# Design review of a minibinder against a sulfurtransferase

The target was a sulfurtransferase from a Gammaproteobacteria bacterium.

Target sequence: MALQLDKNGYLNDLEDWDEDAARQLAQLESIQLTEEHWELIELVRRYHMEFDHVPAMRPLVKWVKKIAGPGKGNSIYLHKLFPVSPARQLARISGLPKPTKCL

Starting binder sequence: SNLSPAERKMAKLIARYKRELAIEIKRLKALAERDAEKAFREAKALDAAMIKGSPKIPLKFKKAYRELGQRVLKLLFYLKKRVKEERAAQ

Predicted complex (target, then binder):
Amino acid sequence: MALQLDKNGYLNDLEDWDEDAARQLAQLESIQLTEEHWELIELVRRYHMEFDHVPAMRPLVKWVKKIAGPGKGNSIYLHKLFPVSPARQLARISGLPKPTKCL
Amino acid sequence: SNLSPAERKMAKLIARYKRELAIEIKRLKALAERDAEKAFREAKALDAAMIKGSPKIPLKFKKAYRELGQRVLKLLFYLKKRVKEERAAQ
């Protein structure tokens, strides 16, 4: 099914997300999803469920460190998987709202 | 493709998890009709247990296990919405 995206390339409705949507969004980011990516996708979607907002980079690192450990909860690991902007790319691929107004 | 005896055993275990999860989702949705907050708490406990179990799942079966976890996450979003609706109605 074709994705319904807003003008910034984010899903219009979070409830329309599935793994096929995630793969299509990742393709737009030039990322081929691996099990390491899926682990982070699962973690950030749970962050959003818990706190009702998308994490910026520092809260994201802290969250991943807490759940998956310091070997994965760090900037180097996150940039390896999401090279341009981990917090932004992960949010988009995970079907979450565009990261907020803070620049 | 042909699975080893150990792989066939894991495949049967995953199939059992899938059936049990379907039953539990139905039970929690029914529970939510009378107590959405309790249903939400129980679904969160289920999700936590699945996350805790993930490292034990062999790589070959990670995708199948992740799909089960995504069904639980969808249930959590649904139940959270039901909790908010019940609170607004009180």

All structures and binding outcomes here were predicted by computer, not measured.

## Helix 3 and the surface around target Met49

The first variant made the binder replacements Lys63Leu/Arg66Met. Both original residues lay near the like-charged target Arg23, and Arg66 also formed salt bridges with target Glu19 and Glu35 while resting against Trp38 and Glu42. The pair was computed to be strongly unfavorable, so the starting design remained the parent sequence, the best so far and the basis for further replacements. Both new side chains reached target Trp38, and Met66 also met Glu39, but this packing apparently could not substitute for the salt bridges.

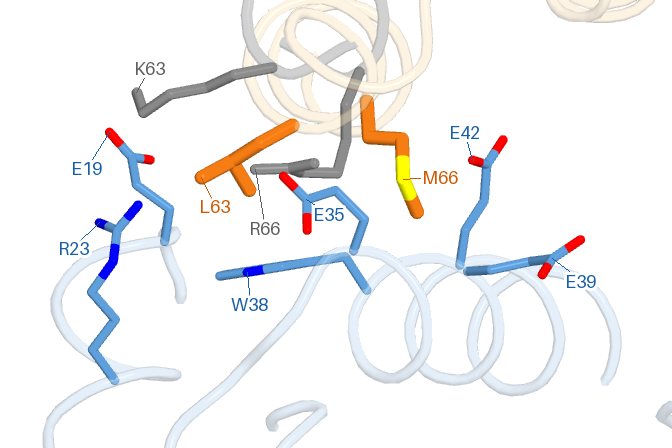
Lys63Leu/Arg66Met near target Glu19, Arg23, Glu35 and Trp38, with old side chains gray, new ones orange and target residues blue. In every panel, a dashed line is a polar contact in that particular model; the text counts only contacts that most of the models share.

Lys62Ala/Leu76Met changed a lysine that grazed target Glu35 and a leucine lying against target Met49. This variant was computed to be unfavorable. Ala62 made no lasting contact, and although Met76 still touched Met49, binder Leu73 no longer did. Either the missing lysine or the rearranged packing could have been responsible.

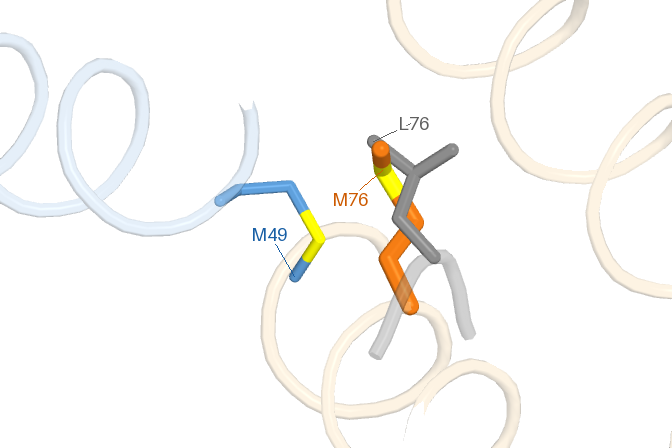
Leu76Met beside target Met49.

In Phe40His/Leu76Glu, both original side chains leaned on target Met49. The computed effect was strongly unfavorable, and the binder could not be placed reliably. Surrounding a methionine with polar and charged groups plausibly spoiled a hydrophobic patch.

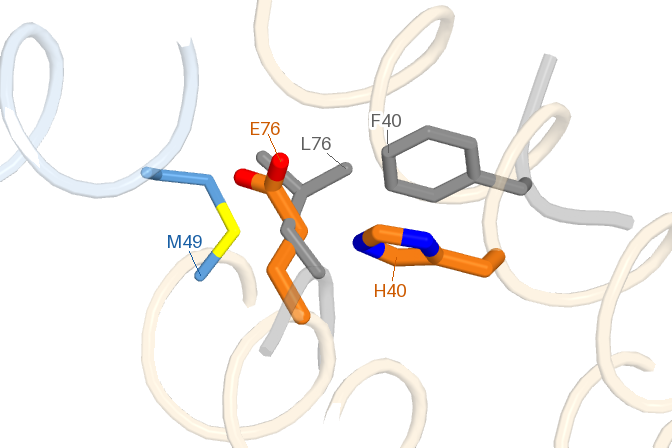
Phe40His/Leu76Glu around target Met49.

Asp47Glu/Gly69Ala/Phe77Ile altered, respectively, a salt bridge to target Arg46, a backbone hydrogen bond to that arginine, and a contact with target Met49. Together they were computed to be unfavorable. Ile77 still met Met49, but both links to Arg46 disappeared. The longer Glu47 lay near target Glu50, suggesting that an attraction had been traded for a repulsion.

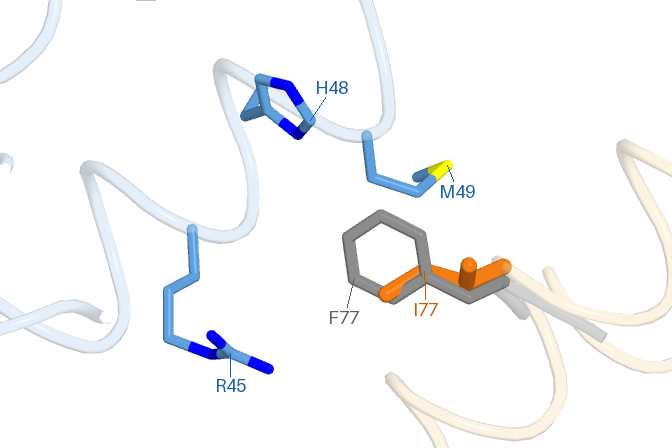
Phe77Ile with target Arg45, His48 and Met49.

## The target-facing side of helix 2

Ala48Met/Lys52Arg replaced two residues that had no persistent contact with the target. The variant was computed to be favorable and became the parent sequence. Met48 settled against target Ile67, and Arg52 donated a hydrogen bond to the backbone of target Lys66. The longer side chains probably helped by extending the interface, though their separate contributions were unknown.

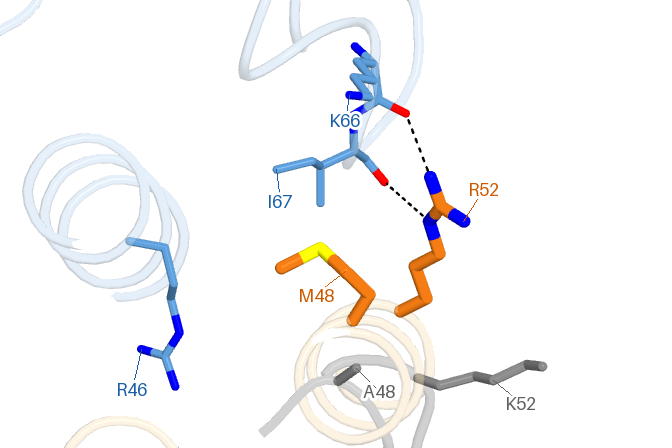
Ala48Met/Lys52Arg with target Arg46, Lys66 and Ile67.

Lys44Glu/Lys62Leu removed one lysine that paired with target Glu50 and another that now rested on target Glu35. The result was computed to be highly unfavorable, with no dependable model of the complex. Reversing the charge at binder position 44 would set two carboxylates face to face, a likely cost alongside any from losing Lys62.

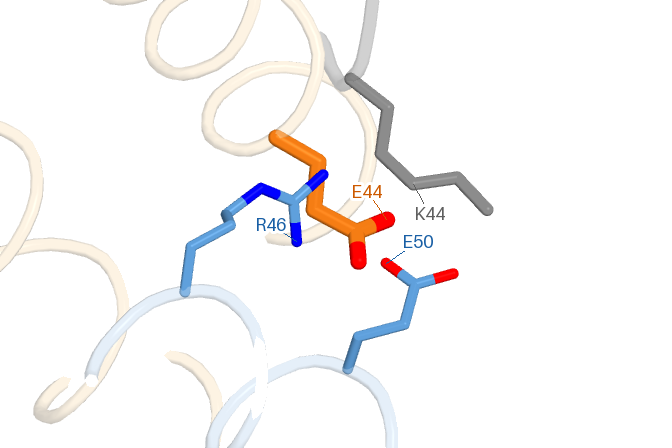
Lys44Glu with target Arg46 and Glu50.

## Charged and nonpolar contacts along helix 3

Next came Lys63Phe/Leu73Met/Leu76Met. In the parent sequence, Lys63 formed a salt bridge with target Glu19, Leu73 spanned target Arg45, Arg46 and Met49, and Leu76 also touched Met49. The combination was computed to be strongly unfavorable. Phe63 only brushed Glu19, and Met73 kept the arginines but left Met49, which Met76 retained. The lost charge pair and thinner cover over the target methionine may both have mattered.

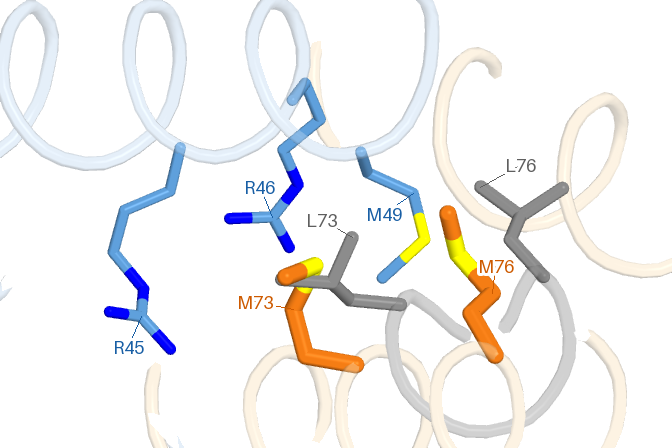
Leu73Met/Leu76Met against target Arg45, Arg46 and Met49.

Arg66Ile/Lys80Tyr exchanged the arginine bridging target Glu19 and Glu35, along with a lysine that engaged target Asp52 and the backbone of Met49. This pair was computed to be unfavorable by a wide margin. No trustworthy arrangement emerged, perhaps because salt bridges had been removed at both ends of the helix's contact surface.

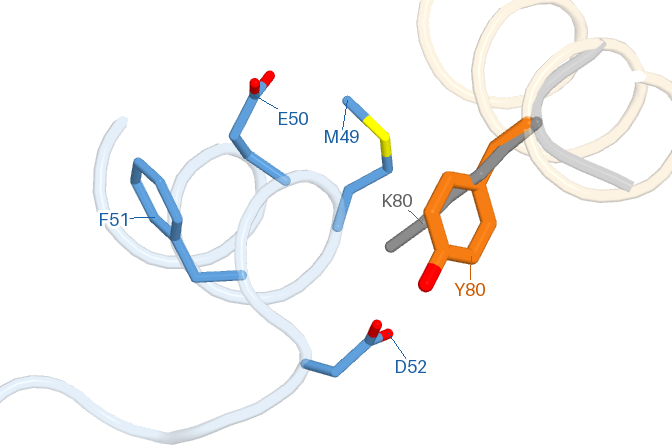
Lys80Tyr, overlaid on the parent's pose, near target Met49, Glu50 and Asp52.

Arg66Lys/Gln70Arg changed the same arginine and a glutamine hydrogen-bonded to target Glu42. The computed outcome was very unfavorable, and the binder's position was uncertain. Lysine keeps the charge but lacks the flat guanidinium group that can engage several acids and lie against an aromatic ring. That may explain the loss, although Arg70 could also have interfered.

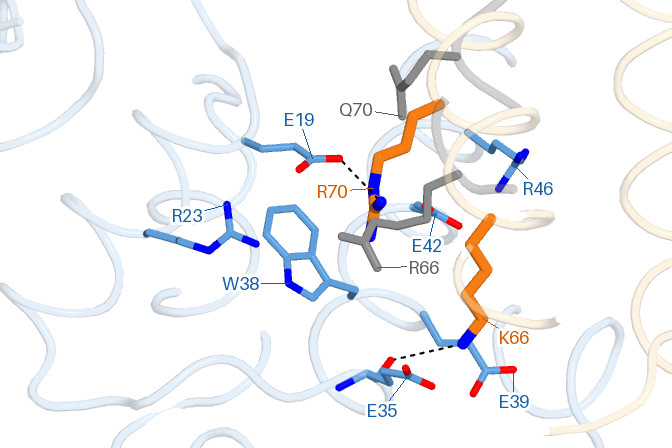
Arg66Lys/Gln70Arg among target Glu19, Glu35, Trp38 and Glu42.

With Gln70Thr/Leu73Phe, the residues replaced were the hydrogen-bond partner of target Glu42 and the leucine across target Arg45, Arg46 and Met49. The variant was computed to be unfavorable. Phe73 preserved the leucine's contacts, whereas Thr70 had no stable partner, suggesting that threonine was too short to reach the target's acids.

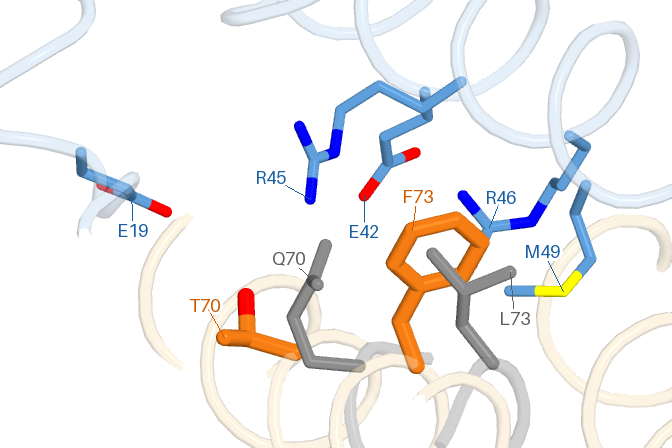
Gln70Thr/Leu73Phe with target Glu42, Arg45, Arg46 and Met49.

Phe40Trp/Leu73Phe/Leu76Ala reshaped three side chains that all touched target Met49. It was computed to be roughly neutral, and the parent sequence stayed. Trp40 lost regular contact, Phe73 and Ala76 kept their predecessors' partners, and binder Ile51 and Lys81 gained target Glu42 and Glu15, respectively. Gains and losses may have cancelled in a patch that remained nonpolar.

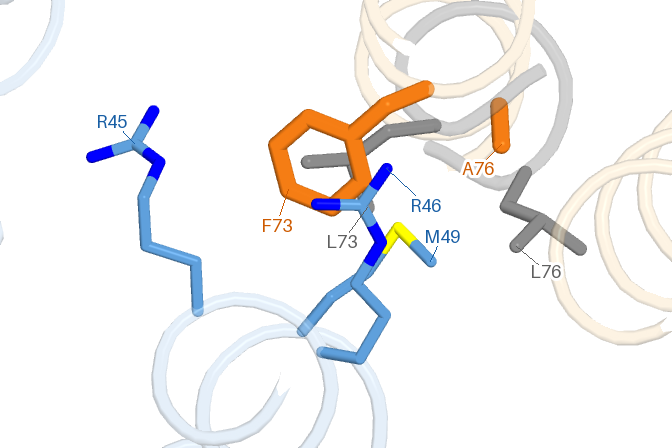
Leu73Phe/Leu76Ala beside target Arg45, Arg46 and Met49.

## Around target Glu35 and Ile67

Met48Lys/Lys62Ser replaced the residues lying against target Ile67 and Glu35, respectively. Their joint effect was computed to be strongly unfavorable. Neither new side chain held a contact, and the salt bridge from binder Lys44 to target Glu50 also vanished. Lysine was probably a poor neighbor for the nonpolar isoleucine, and serine too short to reach the glutamate.

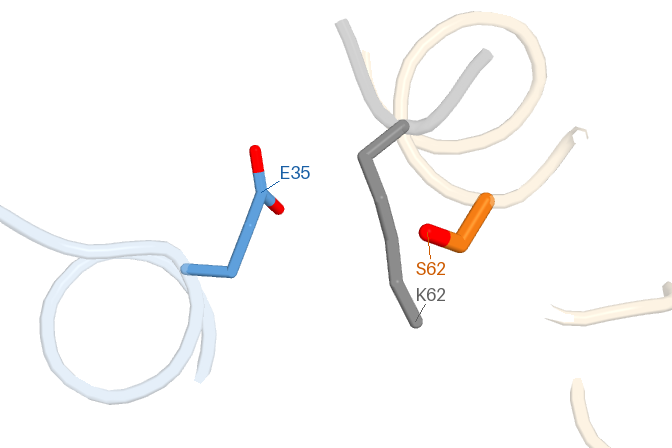
Lys62Ser near target Glu35.

Arg66Tyr/Lys84Arg involved the arginine between target Glu19 and Glu35 and a lysine now only marginally in touch with target Asp52. It was computed to be highly unfavorable and gave no credible placement. Tyrosine might pack against target Trp38 but cannot form salt bridges, making binder position 66 the likelier cause.

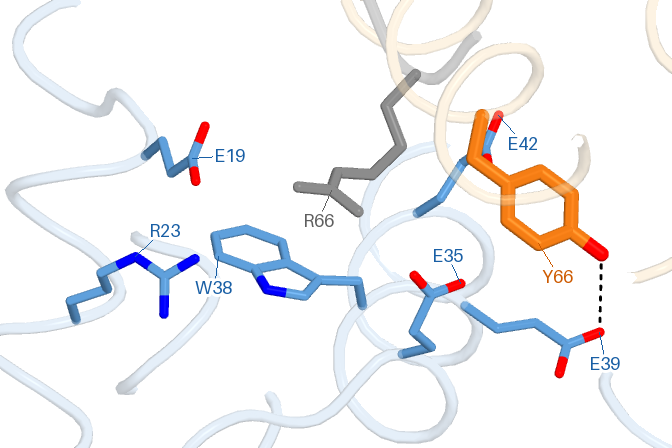
Arg66Tyr among target Glu19, Glu35, Trp38 and Glu42.

Arg66Asn/Gly69Gln/Lys80Tyr changed that arginine again, the glycine whose backbone bonded to target Arg46, and the lysine linked to target Met49 and Asp52. The set was computed to be strongly unfavorable. Without a reliable structure, the loss of two positive charges could not be distinguished from possible crowding at the former glycine.

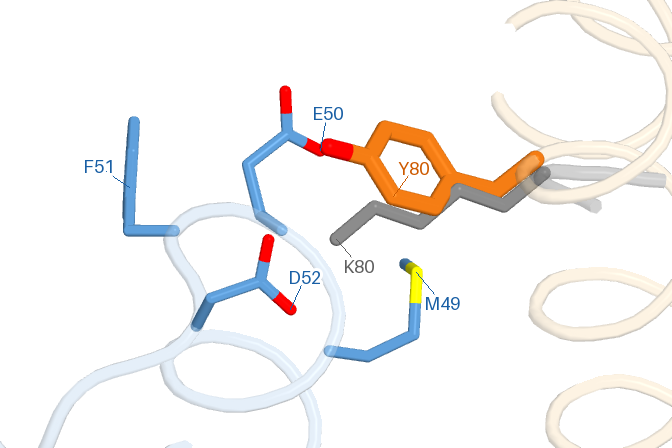
Lys80Tyr, superimposed on the parent's pose, with target Met49, Phe51 and Asp52.

In Asp47Gln/Arg52Tyr, the original aspartate packed and paired with target Arg46, and the original arginine bonded to the backbone of target Lys66. A large unfavorable change was computed, and the binding geometry was unresolved. Glutamine lacks the charge for the salt bridge, and tyrosine may have been unable to reproduce the backbone bond.

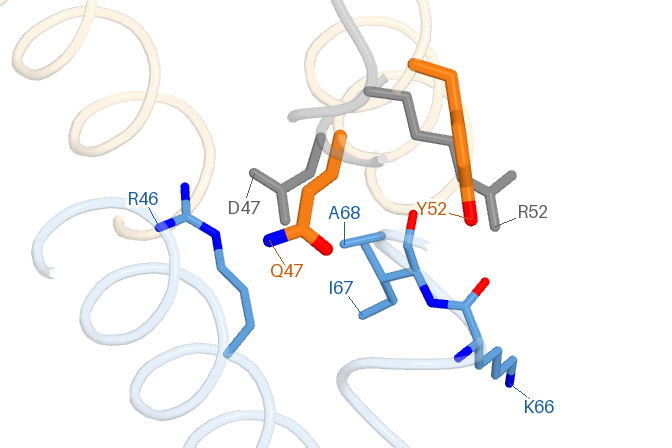
Asp47Gln/Arg52Tyr, placed on the parent's pose, near target Arg46, Lys66 and Ile67.

## The target helix from Glu42 to Met49

Glu67Asp/Leu73Phe/Phe77Leu altered a glutamate with no consistent partner, the leucine over target Arg45, Arg46 and Met49, and a phenylalanine on Met49. The combination was computed to be favorable, and all three replacements entered the parent sequence. Phe73 and Leu77 kept their positions' partners, while binder Ile51 gained target Glu42 and binder Lys80 packed against Met49.

The gain came although Asp67 approached the like-charged target Glu19, and target Arg46 lost its packing with binder Asp47 and its hydrogen bond to binder Gly69. Moving the aromatic ring one helical turn may have improved the fit. Phe73 alone could not be credited, having also appeared in unfavorable and neutral variants.

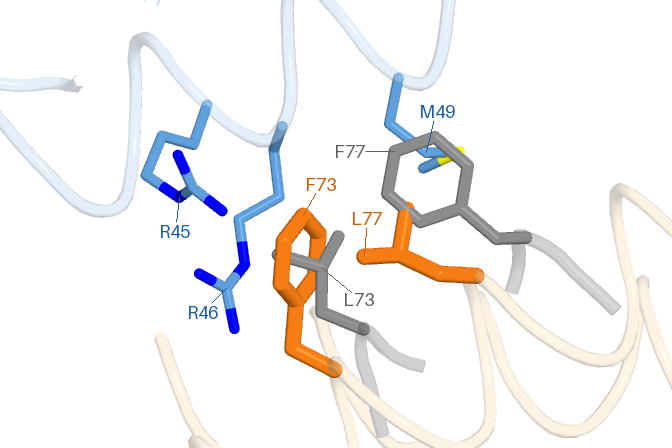
Leu73Phe/Phe77Leu against target Arg45, Arg46 and Met49.

Arg66Met/Phe73Gln/Lys80Arg replaced the partner of target Glu19 and Glu35, the ring over target Arg45, Arg46 and Met49, and the lysine at target Met49 and Asp52. This variant was computed to be very unfavorable, and no convincing complex was obtained. Lost salt bridges and a more polar center probably mattered more than the charge-preserving Lys80Arg.

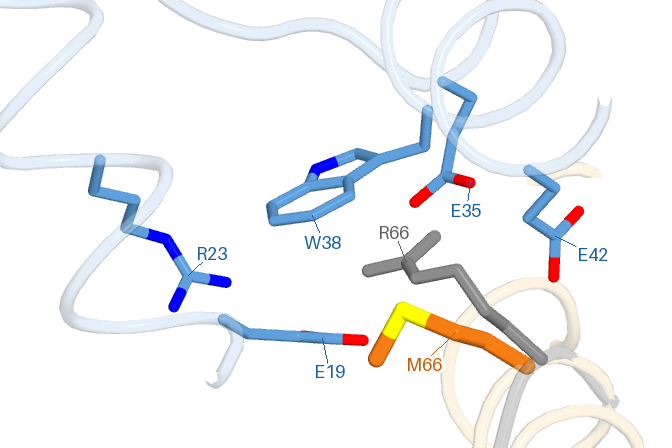
Arg66Met, overlaid on the parent's pose, among target Glu19, Glu35, Trp38 and Glu42.

Lys12Arg/Ile51Val changed a helix 1 lysine with no sustained target contact and an isoleucine resting on target Glu42 and Arg46. Computed binding was essentially unchanged, so neither replacement was kept. Arg12 remained unengaged, and Val51 touched only Arg46, suggesting that the packing on Glu42 contributed little.

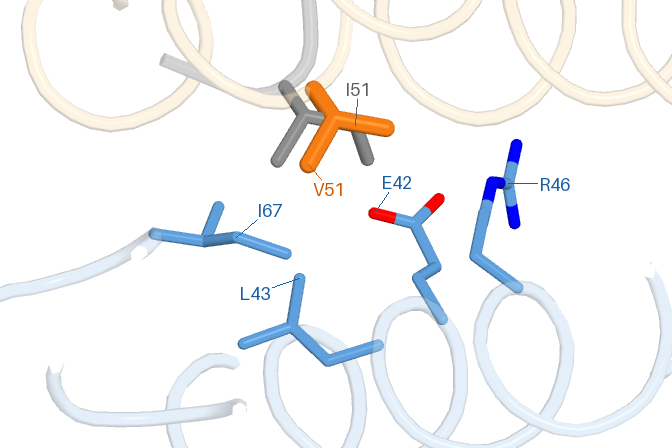
Ile51Val with target Glu42, Leu43, Arg46 and Ile67.

## The whole interface

The best design carried Ala48Met/Lys52Arg/Glu67Asp/Leu73Phe/Phe77Leu. It was computed to be far more favorable than the start, and its interface was modelled with confidence.

Final binder sequence: SNLSPAERKMAKLIARYKRELAIEIKRLKALAERDAEKAFREAKALDMAMIRGSPKIPLKFKKAYRDLGQRVFKLLLYLKKRVKEERAAQ

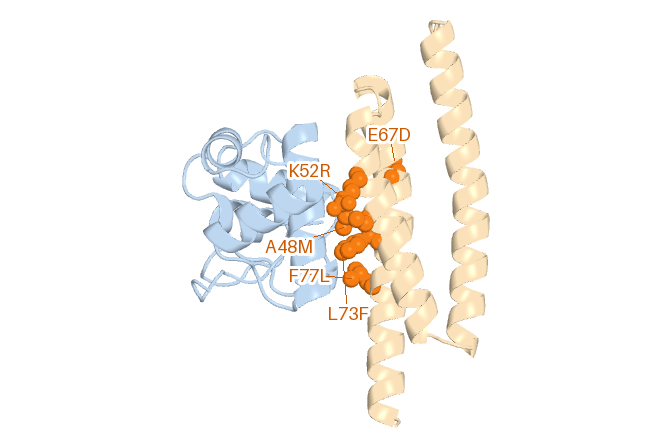
The final complex, with the target pale blue, the binder pale orange and the side chains that differ from the start as orange spheres.

The predictions favored an arginine at binder position 66, pairing with target Glu19 and Glu35 and lying against Trp38 and Glu42. Every variant that replaced it, even with lysine, was strongly unfavorable, although none changed it alone. Nearby, they favored keeping the long polar side chains of binder Lys62, Lys63 and Gln70 opposite the target's glutamates.

Around target Met49, the predicted preference was for nonpolar residues at binder positions 40, 73, 76 and 77, with Phe40, Phe73, Leu76 and Leu77 in the best design. Complementary charges bordered this patch: binder Lys44, Asp47 and Lys80 faced target Glu50, Arg46 and Asp52, respectively. On helix 2, binder Met48 and Arg52 were favored as a pair, reaching target Ile67 and the backbone of Lys66.

The predictions argued against neutralizing or reversing the paired charges, shortening the polar residues that faced the target's acids, and placing polar groups against target Met49 or Ile67. The backbone hydrogen bond from binder Gly69 appeared dispensable. Because every variant combined replacements, these preferences for individual positions remained inferences.